A leucine on a loop of the target, a putative pre-16S rRNA nuclease from the Microgenomates group, is the most distinctive residue of this site: side chains from two helices of a 69-residue minibinder gather around it. Together with nearby nonpolar residues it forms a hydrophobic patch, bordered by lysines, asparagines and an arginine.

Target sequence: MKYLGIDFGLRRVGLATSDGELASPLKIIEGKNLKELIKKVLEESMGFDRIVVGMPEGKTGKMVNGFINNLKKHGLEVVEADETLSSREAQSIAVISGVSRKKRKFNDDKAAAIILQNYLDTL

Starting binder sequence: SEEEEMEKLKKELDKLEERFVKVEPDMDPEFKQFMMGMLMMIAESKDPEEAKRVVEAAKDNLDDFEEEQ

This is the structural model for those sequences.
């Protein structure tokens, strides 16, 4: 089973890939609006069996649900991965270690890999 | 000032909400949910830089939607 991990953002989407054991960064895609991002995600999803989207806590989660439901409407098998502890812990470590905001942006595909790996570890 | 920035963002949110209400009946449920989520993020944000980014994203998505009408 081939998995695509997604870290959704309003301008950038981090992607990761796995065959079921190890998740690795794939790429970062960019778009101006949801229509562009959905189009590119659909193109990249070809050949994957399951899409794993990180689900953040709070108000951001409602927005991400709209993205997820749009992918599902196009026939993709999408599951949610709880980002609460992983995302908070990663951001806290990055801030404490002095990793710049710019470096954190360049790691969107690595964030997607963490999301996907955490999901795979629960199976 | 941060207080002045947040007041400007509240005015931007009001304008976005007015635009949203006009076209919302024509939106599919998935896009409507996405837009409502962005409006909530702006309304509840404590970070002016985050709120600014979401305001611009909401404008871009509304512009695209309105163009397709």
């Amino acid at each position: 089973m081939k998995y695509l991990g997604i870290d959704f953002g309003l301008r950038r989407v981090g992607l990761a890939t796995s065959d079921g054991e190890l998740a690795s960064p794939l790429k970062i895609i960019e778009g101006k609006n949801l229509k562009e991002l959905i189009k590119k995600v659909l193109e990249e999803s070809m050949g994957f069996d399951r899409i794993v989207v990180g689900m953040p806590e709070g108000k951001t989660g409602k927005m991400v649900n709209g993205f997820i439901n749009n992918l599902k409407k196009h026939g993709l098998e999408v599951v949610e991965a709880d980002e609460t502890l992983s995302s908070r812990e990663a951001q806290s470590i990055a801030v404490i270690s002095g990793v710049s905001r710019k470096k954190r942006k360049f790691n969107d595909d690595k964030a997607a890999a963490i999301i996907l790996q955490n999901y795979l570890d629960t199976l | 000032s941060e207080e002045e920035e947040m007041e400007k963002l509240k005015k931007e949110l009001d304008k976005l909400e007015e635009r949203f209400v006009k076209v919302e009946p024509d939106m599919d449920p998935e896009f409507k949910q996405f837009m409502m989520g962005m409006l909530m993020m702006i309304a509840e944000s404590k970070d002016p830089e985050e709120a600014k980014r979401v305001v611009e994203a909401a404008k871009d998505n509304l512009d695209d939607f309105e163009e397709e009408q």

All structures and binding outcomes here are computer predictions, not measurements.

In the starting design, the binder's Phe34, Met38, Val54 and Ala57 surround that leucine, the target's Leu10. The binder's second helix also lies along the target helix carrying Met63, while its third reaches the target's Arg11 and the stretch from Lys32 to Lys35. Each mutant makes one change to the binder and is compared with the working design, the best sequence up to that point.

## Mutant 1: p.Asp60Glu

The p.Asp60Glu mutant is predicted to bind far more weakly than the starting design and is set aside. Asp60, on the binder's third helix, forms a salt bridge with the target's Arg11 and rests against its Lys32. With glutamate, no reliable binding pose emerges. The charge is unchanged, so the extra methylene probably puts the carboxylate in an unfavorable place.

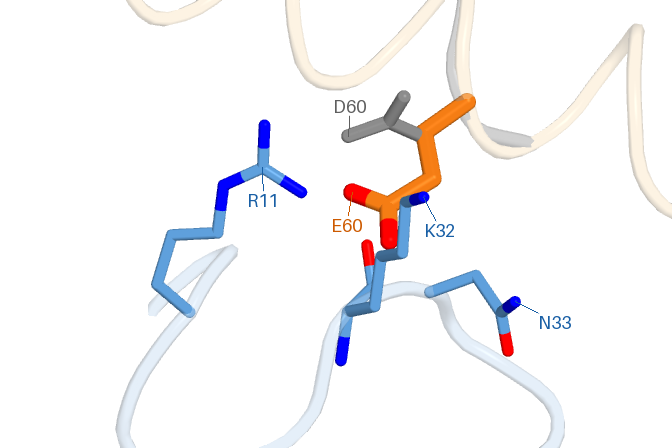
The p.Asp60Glu mutant overlaid on the earlier pose, with the old side chain in gray, the new one in orange, and target Arg11, Lys32 and Asn33 in blue. These views use one predicted model apiece and draw its polar contacts as dashes; a bond that most other predictions lack is treated as absent in the text.

## Mutant 2: p.Glu68Met

With p.Glu68Met, the modelled interface deteriorates sharply, and the working design stays as it is. Glu68, near the binder's C-terminus on the third helix, lies against the target's Lys35 and pairs with its charge. Methionine has similar reach but cannot form a salt bridge, which may be why the mutant finds no convincing pose.

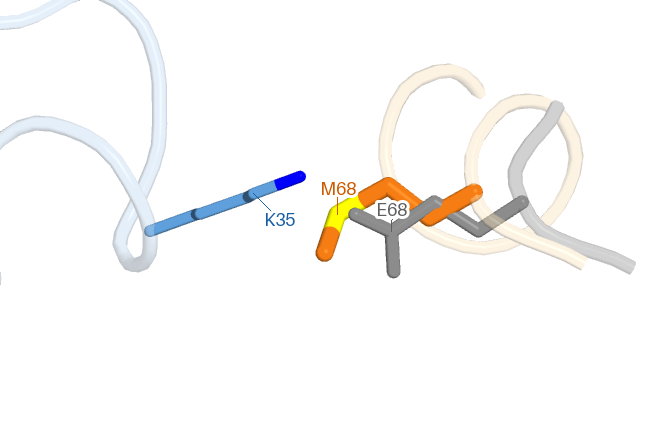
The p.Glu68Met mutant superimposed on the earlier pose, beside target Lys35.

## Mutant 3: p.Asp28Ala

The p.Asp28Ala mutation is predicted to be harmful and is not kept. From the loop before the binder's second helix, Asp28 forms a salt bridge with the target's Lys73, which alanine only grazes. Farther along, the binder's Met40 and Glu44 lose touch with target Lys59, suggesting that the charge pair helps seat the whole helix.

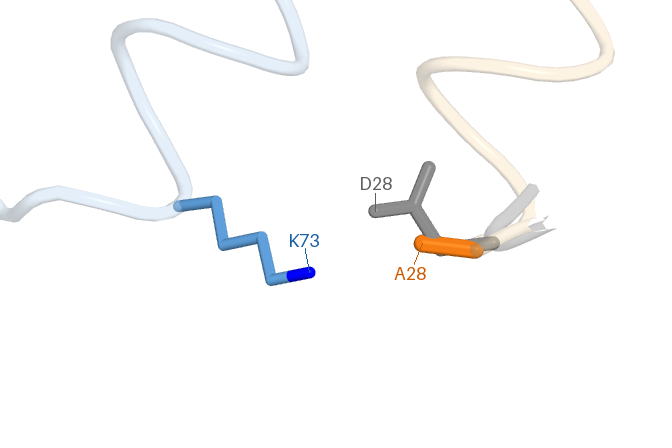
Close-up of p.Asp28Ala with target Lys73.

## Mutant 4: p.Asn61Asp

The p.Asn61Asp mutant ranks far worse and is dropped. Asn61, on the binder's third helix, sits against the target's Asn33 and hydrogen-bonds to the backbone of its Leu34. Aspartate leaves the complex without a dependable pose. It has nearly the same shape but is charged and lacks the amide's hydrogen-bond donor, so the neutral amide itself appears to matter.

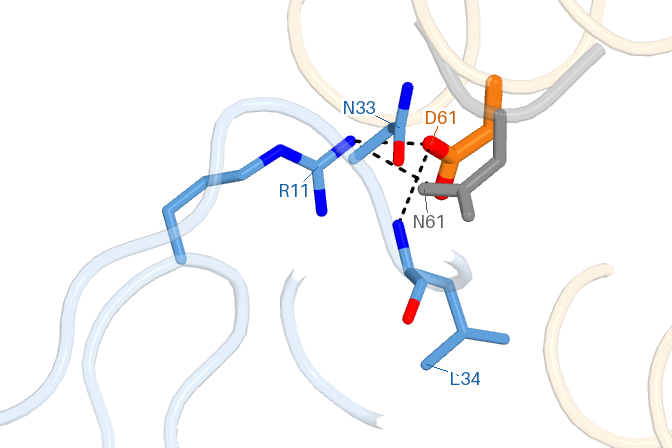
Close-up of p.Asn61Asp with target Arg11, Asn33 and Leu34.

## Mutant 5: p.Met38Leu

With p.Met38Leu, the modelled interface improves, and this mutant becomes the working design. Position 38, on the binder's second helix, packs against the target's Leu10 and Met63 both before and after the change. New contacts appear elsewhere: binder Phe31 meets target Leu34, binder Met36 meets target Lys62, and binder Glu50 forms a salt bridge with target Lys59. Leucine is still hydrophobic but is branched and less flexible, so it may settle the helix more snugly on the patch.

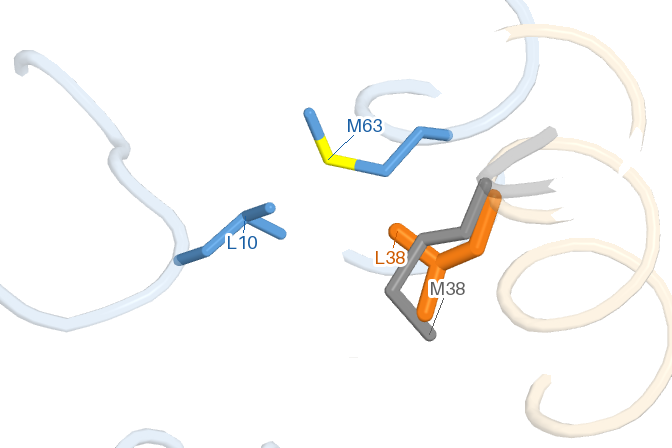
Close-up of p.Met38Leu with target Leu10 and Met63.

## Mutant 6: p.Glu44Asp

The p.Glu44Asp mutation is predicted to be very harmful and is discarded. Glu44, on the binder's second helix, leans on the target's Lys59, whereas aspartate holds no lasting contact with the target. Lys59 also loses its packing with binder Met41 and its salt bridge with binder Glu50, and binder Phe34 parts from target Gly66. The shorter side chain seems unable to reach the lysine, loosening the neighboring interface.

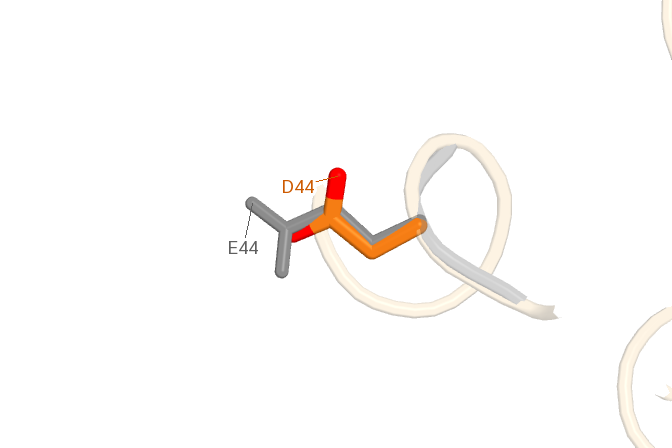
Close-up of p.Glu44Asp with the old binder overlaid on the new pose and no target residue near enough to draw.

## Mutant 7: p.Phe34Met

Predicted binding is much weaker with p.Phe34Met, so phenylalanine stays. From the second helix, the binder's Phe34 fits among the target's Phe8, Leu10, Leu34, Met63 and Gly66, at the heart of the hydrophobic patch. The methionine mutant has no credible pose. A thin, flexible chain probably cannot fill the space that the broad aromatic ring occupies, even though both are nonpolar.

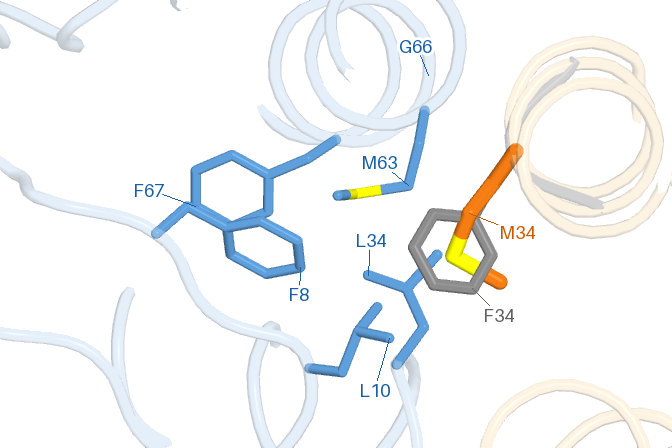
The p.Phe34Met mutant placed on the earlier pose, among target Phe8, Leu10, Leu34, Met63, Gly66 and Phe67.

## Mutant 8: p.Glu68Trp

The p.Glu68Trp mutant ranks far below the working design and goes no further. The binder's Glu68 makes a salt bridge with target Lys35; with tryptophan, the placement of the binder becomes uncertain. An indole ring can stack against lysine, but two uncharged replacements now share this outcome, which points to a need for negative charge.

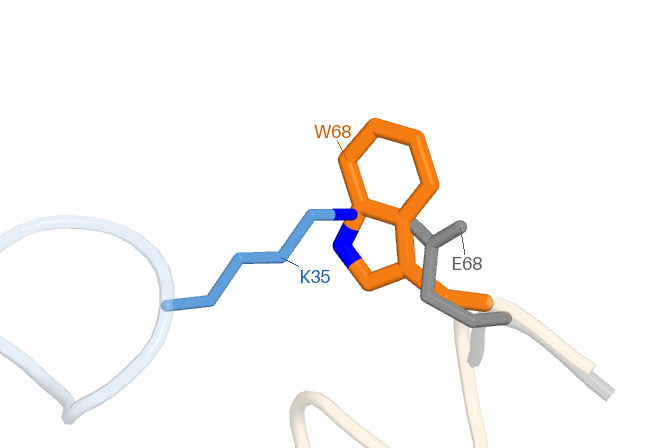
The p.Glu68Trp mutant overlaid on the earlier pose, next to target Lys35.

## Mutant 9: p.Asn61Phe

The modelled interface deteriorates greatly with p.Asn61Phe, which is not retained. No trustworthy pose replaces the one in which binder Asn61 touches target Asn33 and bonds to the backbone of target Leu34. Phenylalanine's side chain cannot make that hydrogen bond, and its ring is probably too bulky for a spot so close to the target's main chain.

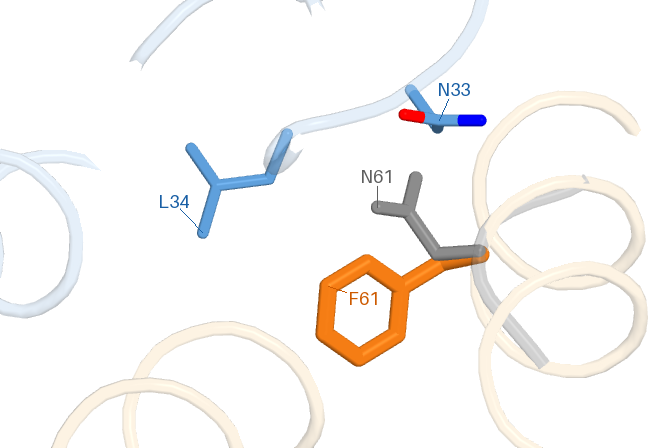
The p.Asn61Phe mutant superimposed on the earlier pose, with target Asn33 and Leu34.

## Mutant 10: p.Asp60Glu

Tried again, now alongside Leu38, p.Asp60Glu is predicted to be very harmful and is left out. Binder Asp60 still pairs with target Arg11 in the working design, and glutamate again yields no well-defined complex. The same result in both backgrounds supports the idea that this salt bridge depends on side-chain length.

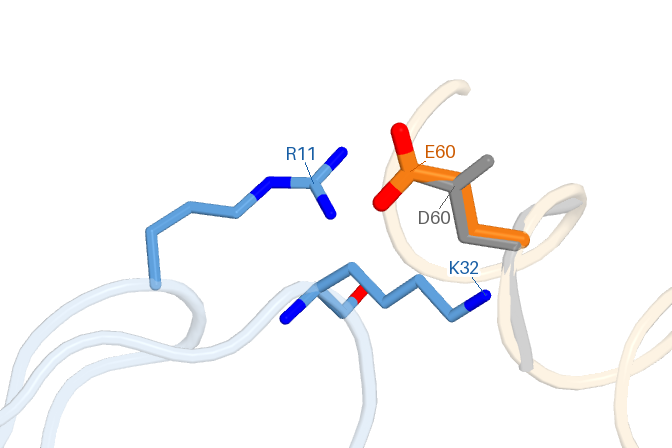
The p.Asp60Glu mutant placed on the earlier pose, near target Arg11 and Lys32.

## Mutant 11: p.Gln33Lys

The p.Gln33Lys mutant is predicted to bind much more weakly, leaving the working design unchanged. Gln33, on the binder's second helix, lies over the target's Asn65 and Gly66 and hydrogen-bonds to its Asn69. With lysine there is no reliable pose. A positive charge near target Lys62 is plausibly repelled, and lysine cannot accept a hydrogen bond as glutamine can.

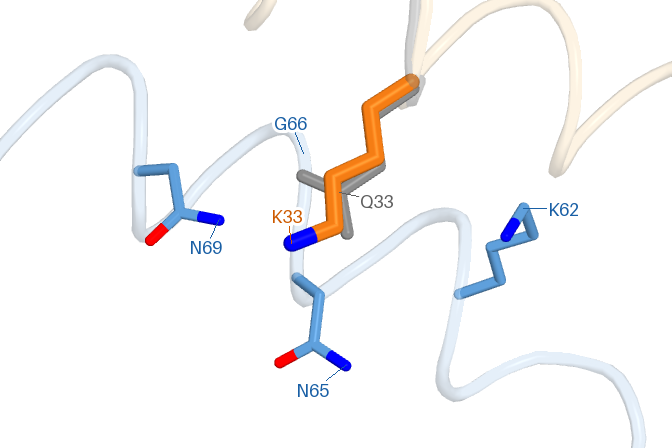
The p.Gln33Lys mutant overlaid on the earlier pose, facing target Lys62, Asn65, Gly66 and Asn69.

## Mutant 12: p.Leu38Thr

For p.Leu38Thr the ranking is far worse, and leucine is kept. The binder's Leu38 covers target Leu10 and Met63, while the threonine mutant settles into no clear pose. Threonine is shorter, carries a hydroxyl and is less suited to helices, so it likely leaves this nonpolar surface poorly covered.

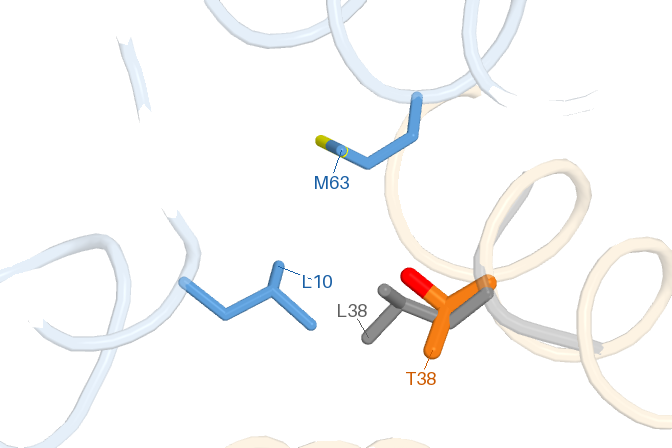
The p.Leu38Thr mutant superimposed on the earlier pose, with target Leu10 and Met63.

## Mutant 13: p.Leu38Gln

The p.Leu38Gln mutation is predicted to do great harm and is not carried forward. Leucine's packing against target Leu10 and Met63 again gives way to an uncertain pose. Glutamine is about as long as the original methionine and suits helices, so polarity is the likelier problem: burying an amide without hydrogen-bond partners is costly.

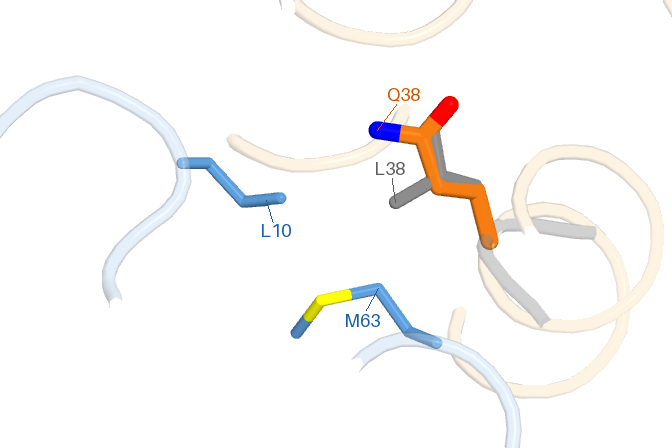
The p.Leu38Gln mutant placed on the earlier pose, beside target Leu10 and Met63.

## Mutant 14: p.Asn61His

With p.Asn61His, the binder ranks much worse, so asparagine remains. Histidine can donate and accept hydrogen bonds, yet it gives no dependable pose to take over from Asn61's contacts with target Asn33 and the Leu34 backbone. Taken with aspartate and phenylalanine, this suggests that the position needs both the small size and the bonding pattern of asparagine.

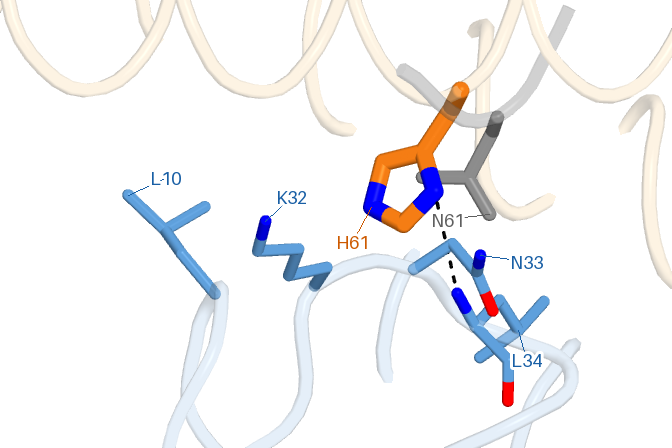
Close-up of p.Asn61His with target Leu10, Lys32, Asn33 and Leu34.

## Mutant 15: p.Glu30Leu

The modelled interface deteriorates severely with p.Glu30Leu, and the mutation is dropped. Glu30, early in the binder's second helix, rests against the target's Asn69, Asn70 and Lys73 and forms a salt bridge with that lysine. The leucine mutant lacks a convincing pose, presumably because a nonpolar side chain offers these polar neighbors neither charge nor hydrogen bonds.

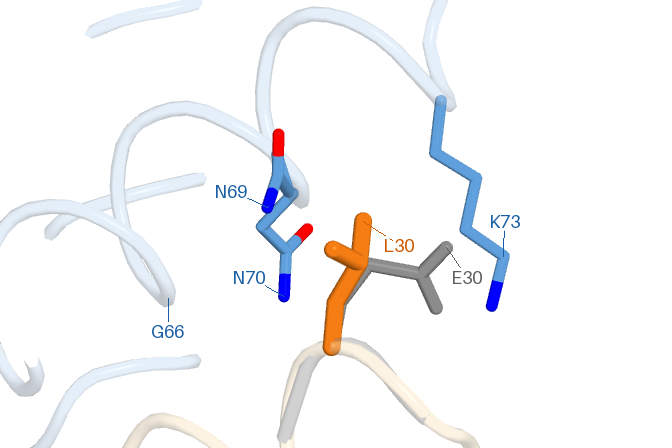
The p.Glu30Leu mutant overlaid on the earlier pose, with target Gly66, Asn69, Asn70 and Lys73.

## Mutant 16: p.Glu30Gln

Far weaker binding is predicted for p.Glu30Gln, which is set aside. Glutamine preserves the size and much of the polarity of binder Glu30, but it cannot form the salt bridge with target Lys73, and no firm pose results. This close substitution singles out the negative charge as the likely requirement.

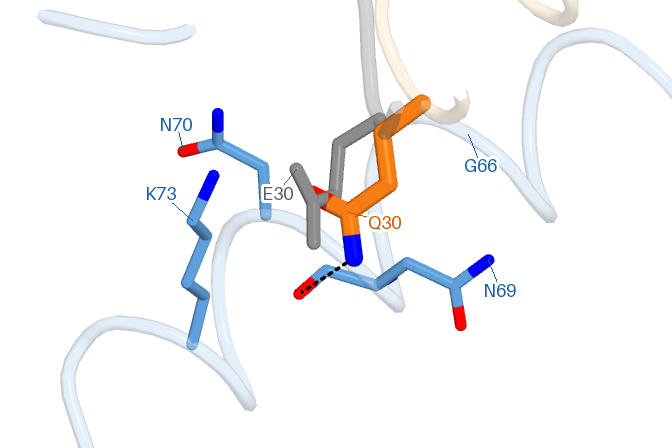
Close-up of p.Glu30Gln with target Gly66, Asn69, Asn70 and Lys73.

## Mutant 17: p.Glu68Asp

The p.Glu68Asp mutation is predicted to be harmless but brings no clear gain, so the working design keeps glutamate. Aspartate maintains the salt bridge with target Lys35. Unlike binder positions 44 and 60, this one accepts either acid, perhaps because a helix end and a flexible lysine can adjust to each other.

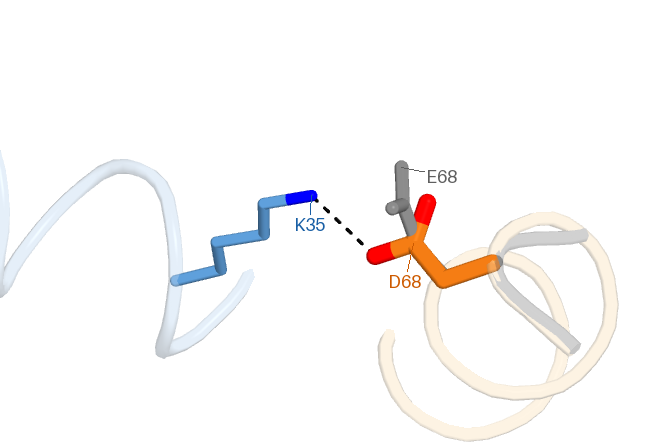
Close-up of p.Glu68Asp with target Lys35.

## Mutant 18: p.Val54Phe

The p.Val54Phe mutant ranks far worse and is not adopted. Valine and phenylalanine both reach target Leu10 from the binder's third helix. However, binder Phe34 loses contact with target Gly66, and the salt bridge to target Lys59 passes from binder Glu50 to Glu44. The larger ring may nudge the helices out of position, though these contacts do not fully explain so large a drop.

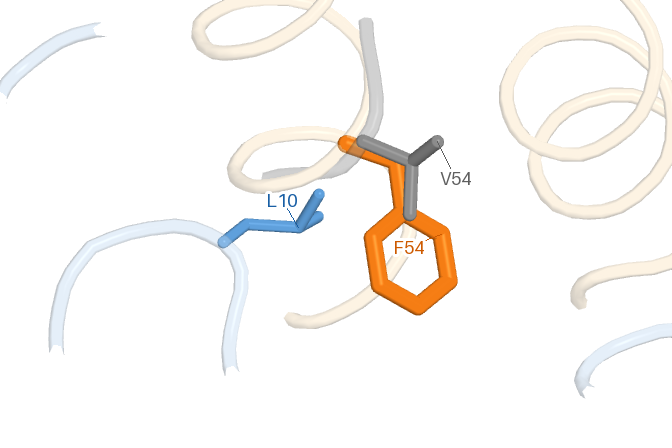
Close-up of p.Val54Phe with target Leu10.

## Mutant 19: p.Gln33Glu

The p.Gln33Glu mutant is predicted to bind more tightly and becomes the working design. Glutamate keeps glutamine's contacts with target Asn65 and Gly66 and the hydrogen bond to Asn69, and it now touches target Lys62 as well. Binder Phe31 loses its contact with target Leu34. Although no salt bridge appears, attraction to the nearby lysine would explain both this gain and the setback with p.Gln33Lys.

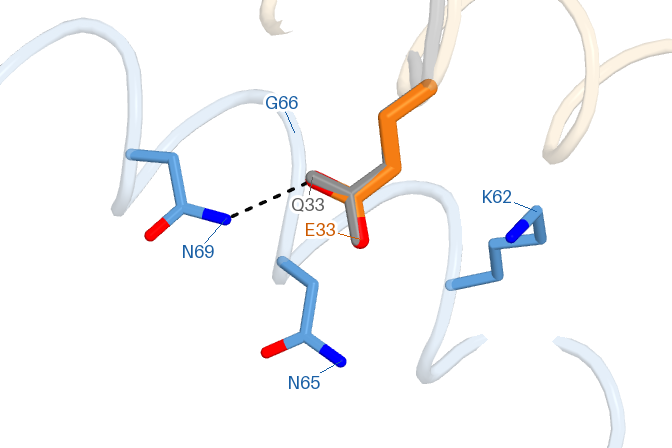
Close-up of p.Gln33Glu with target Lys62, Asn65, Gly66 and Asn69.

## The final design

The best design overall carries p.Met38Leu and p.Gln33Glu. It ranks far better than the starting design, and its interface is predicted with confidence.

Final binder sequence: SEEEEMEKLKKELDKLEERFVKVEPDMDPEFKEFMMGLLMMIAESKDPEEAKRVVEAAKDNLDDFEEEQ

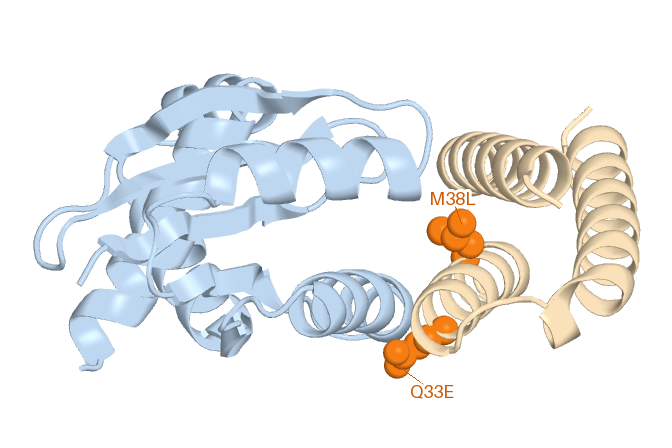
The whole final complex, with the target in pale blue, the binder in pale orange, and the side chains changed by p.Gln33Glu and p.Met38Leu as orange spheres.

## What this target wants

The predictions favor a closely fitted hydrophobic center over the target's Leu10 and Met63. On the binder, that means an aromatic ring at position 34, leucine in preference to methionine at 38, and a compact side chain such as valine at 54. Met41 and Ala57 also line this patch, but no substitutions test them.

Around that center, the predictions favor acidic binder residues facing the target's positive charges: Asp28 and Glu30 at Lys73, Glu33 near Lys62, Glu44 and the untested Glu50 at Lys59, Asp60 at Arg11, and either acid at position 68 beside Lys35. They also favor asparagine at binder position 61, where it bonds to the backbone of target Leu34.

The changes they disfavor are neutralizing the acids at binder positions 28, 30 and 68, placing lysine at 33, putting a polar residue at 38, trading the ring at 34 for methionine, and adding bulk at 54 or 61. Even close substitutions call for care: shortening Glu44, lengthening Asp60 and turning Asn61 into aspartate each carry a large predicted cost.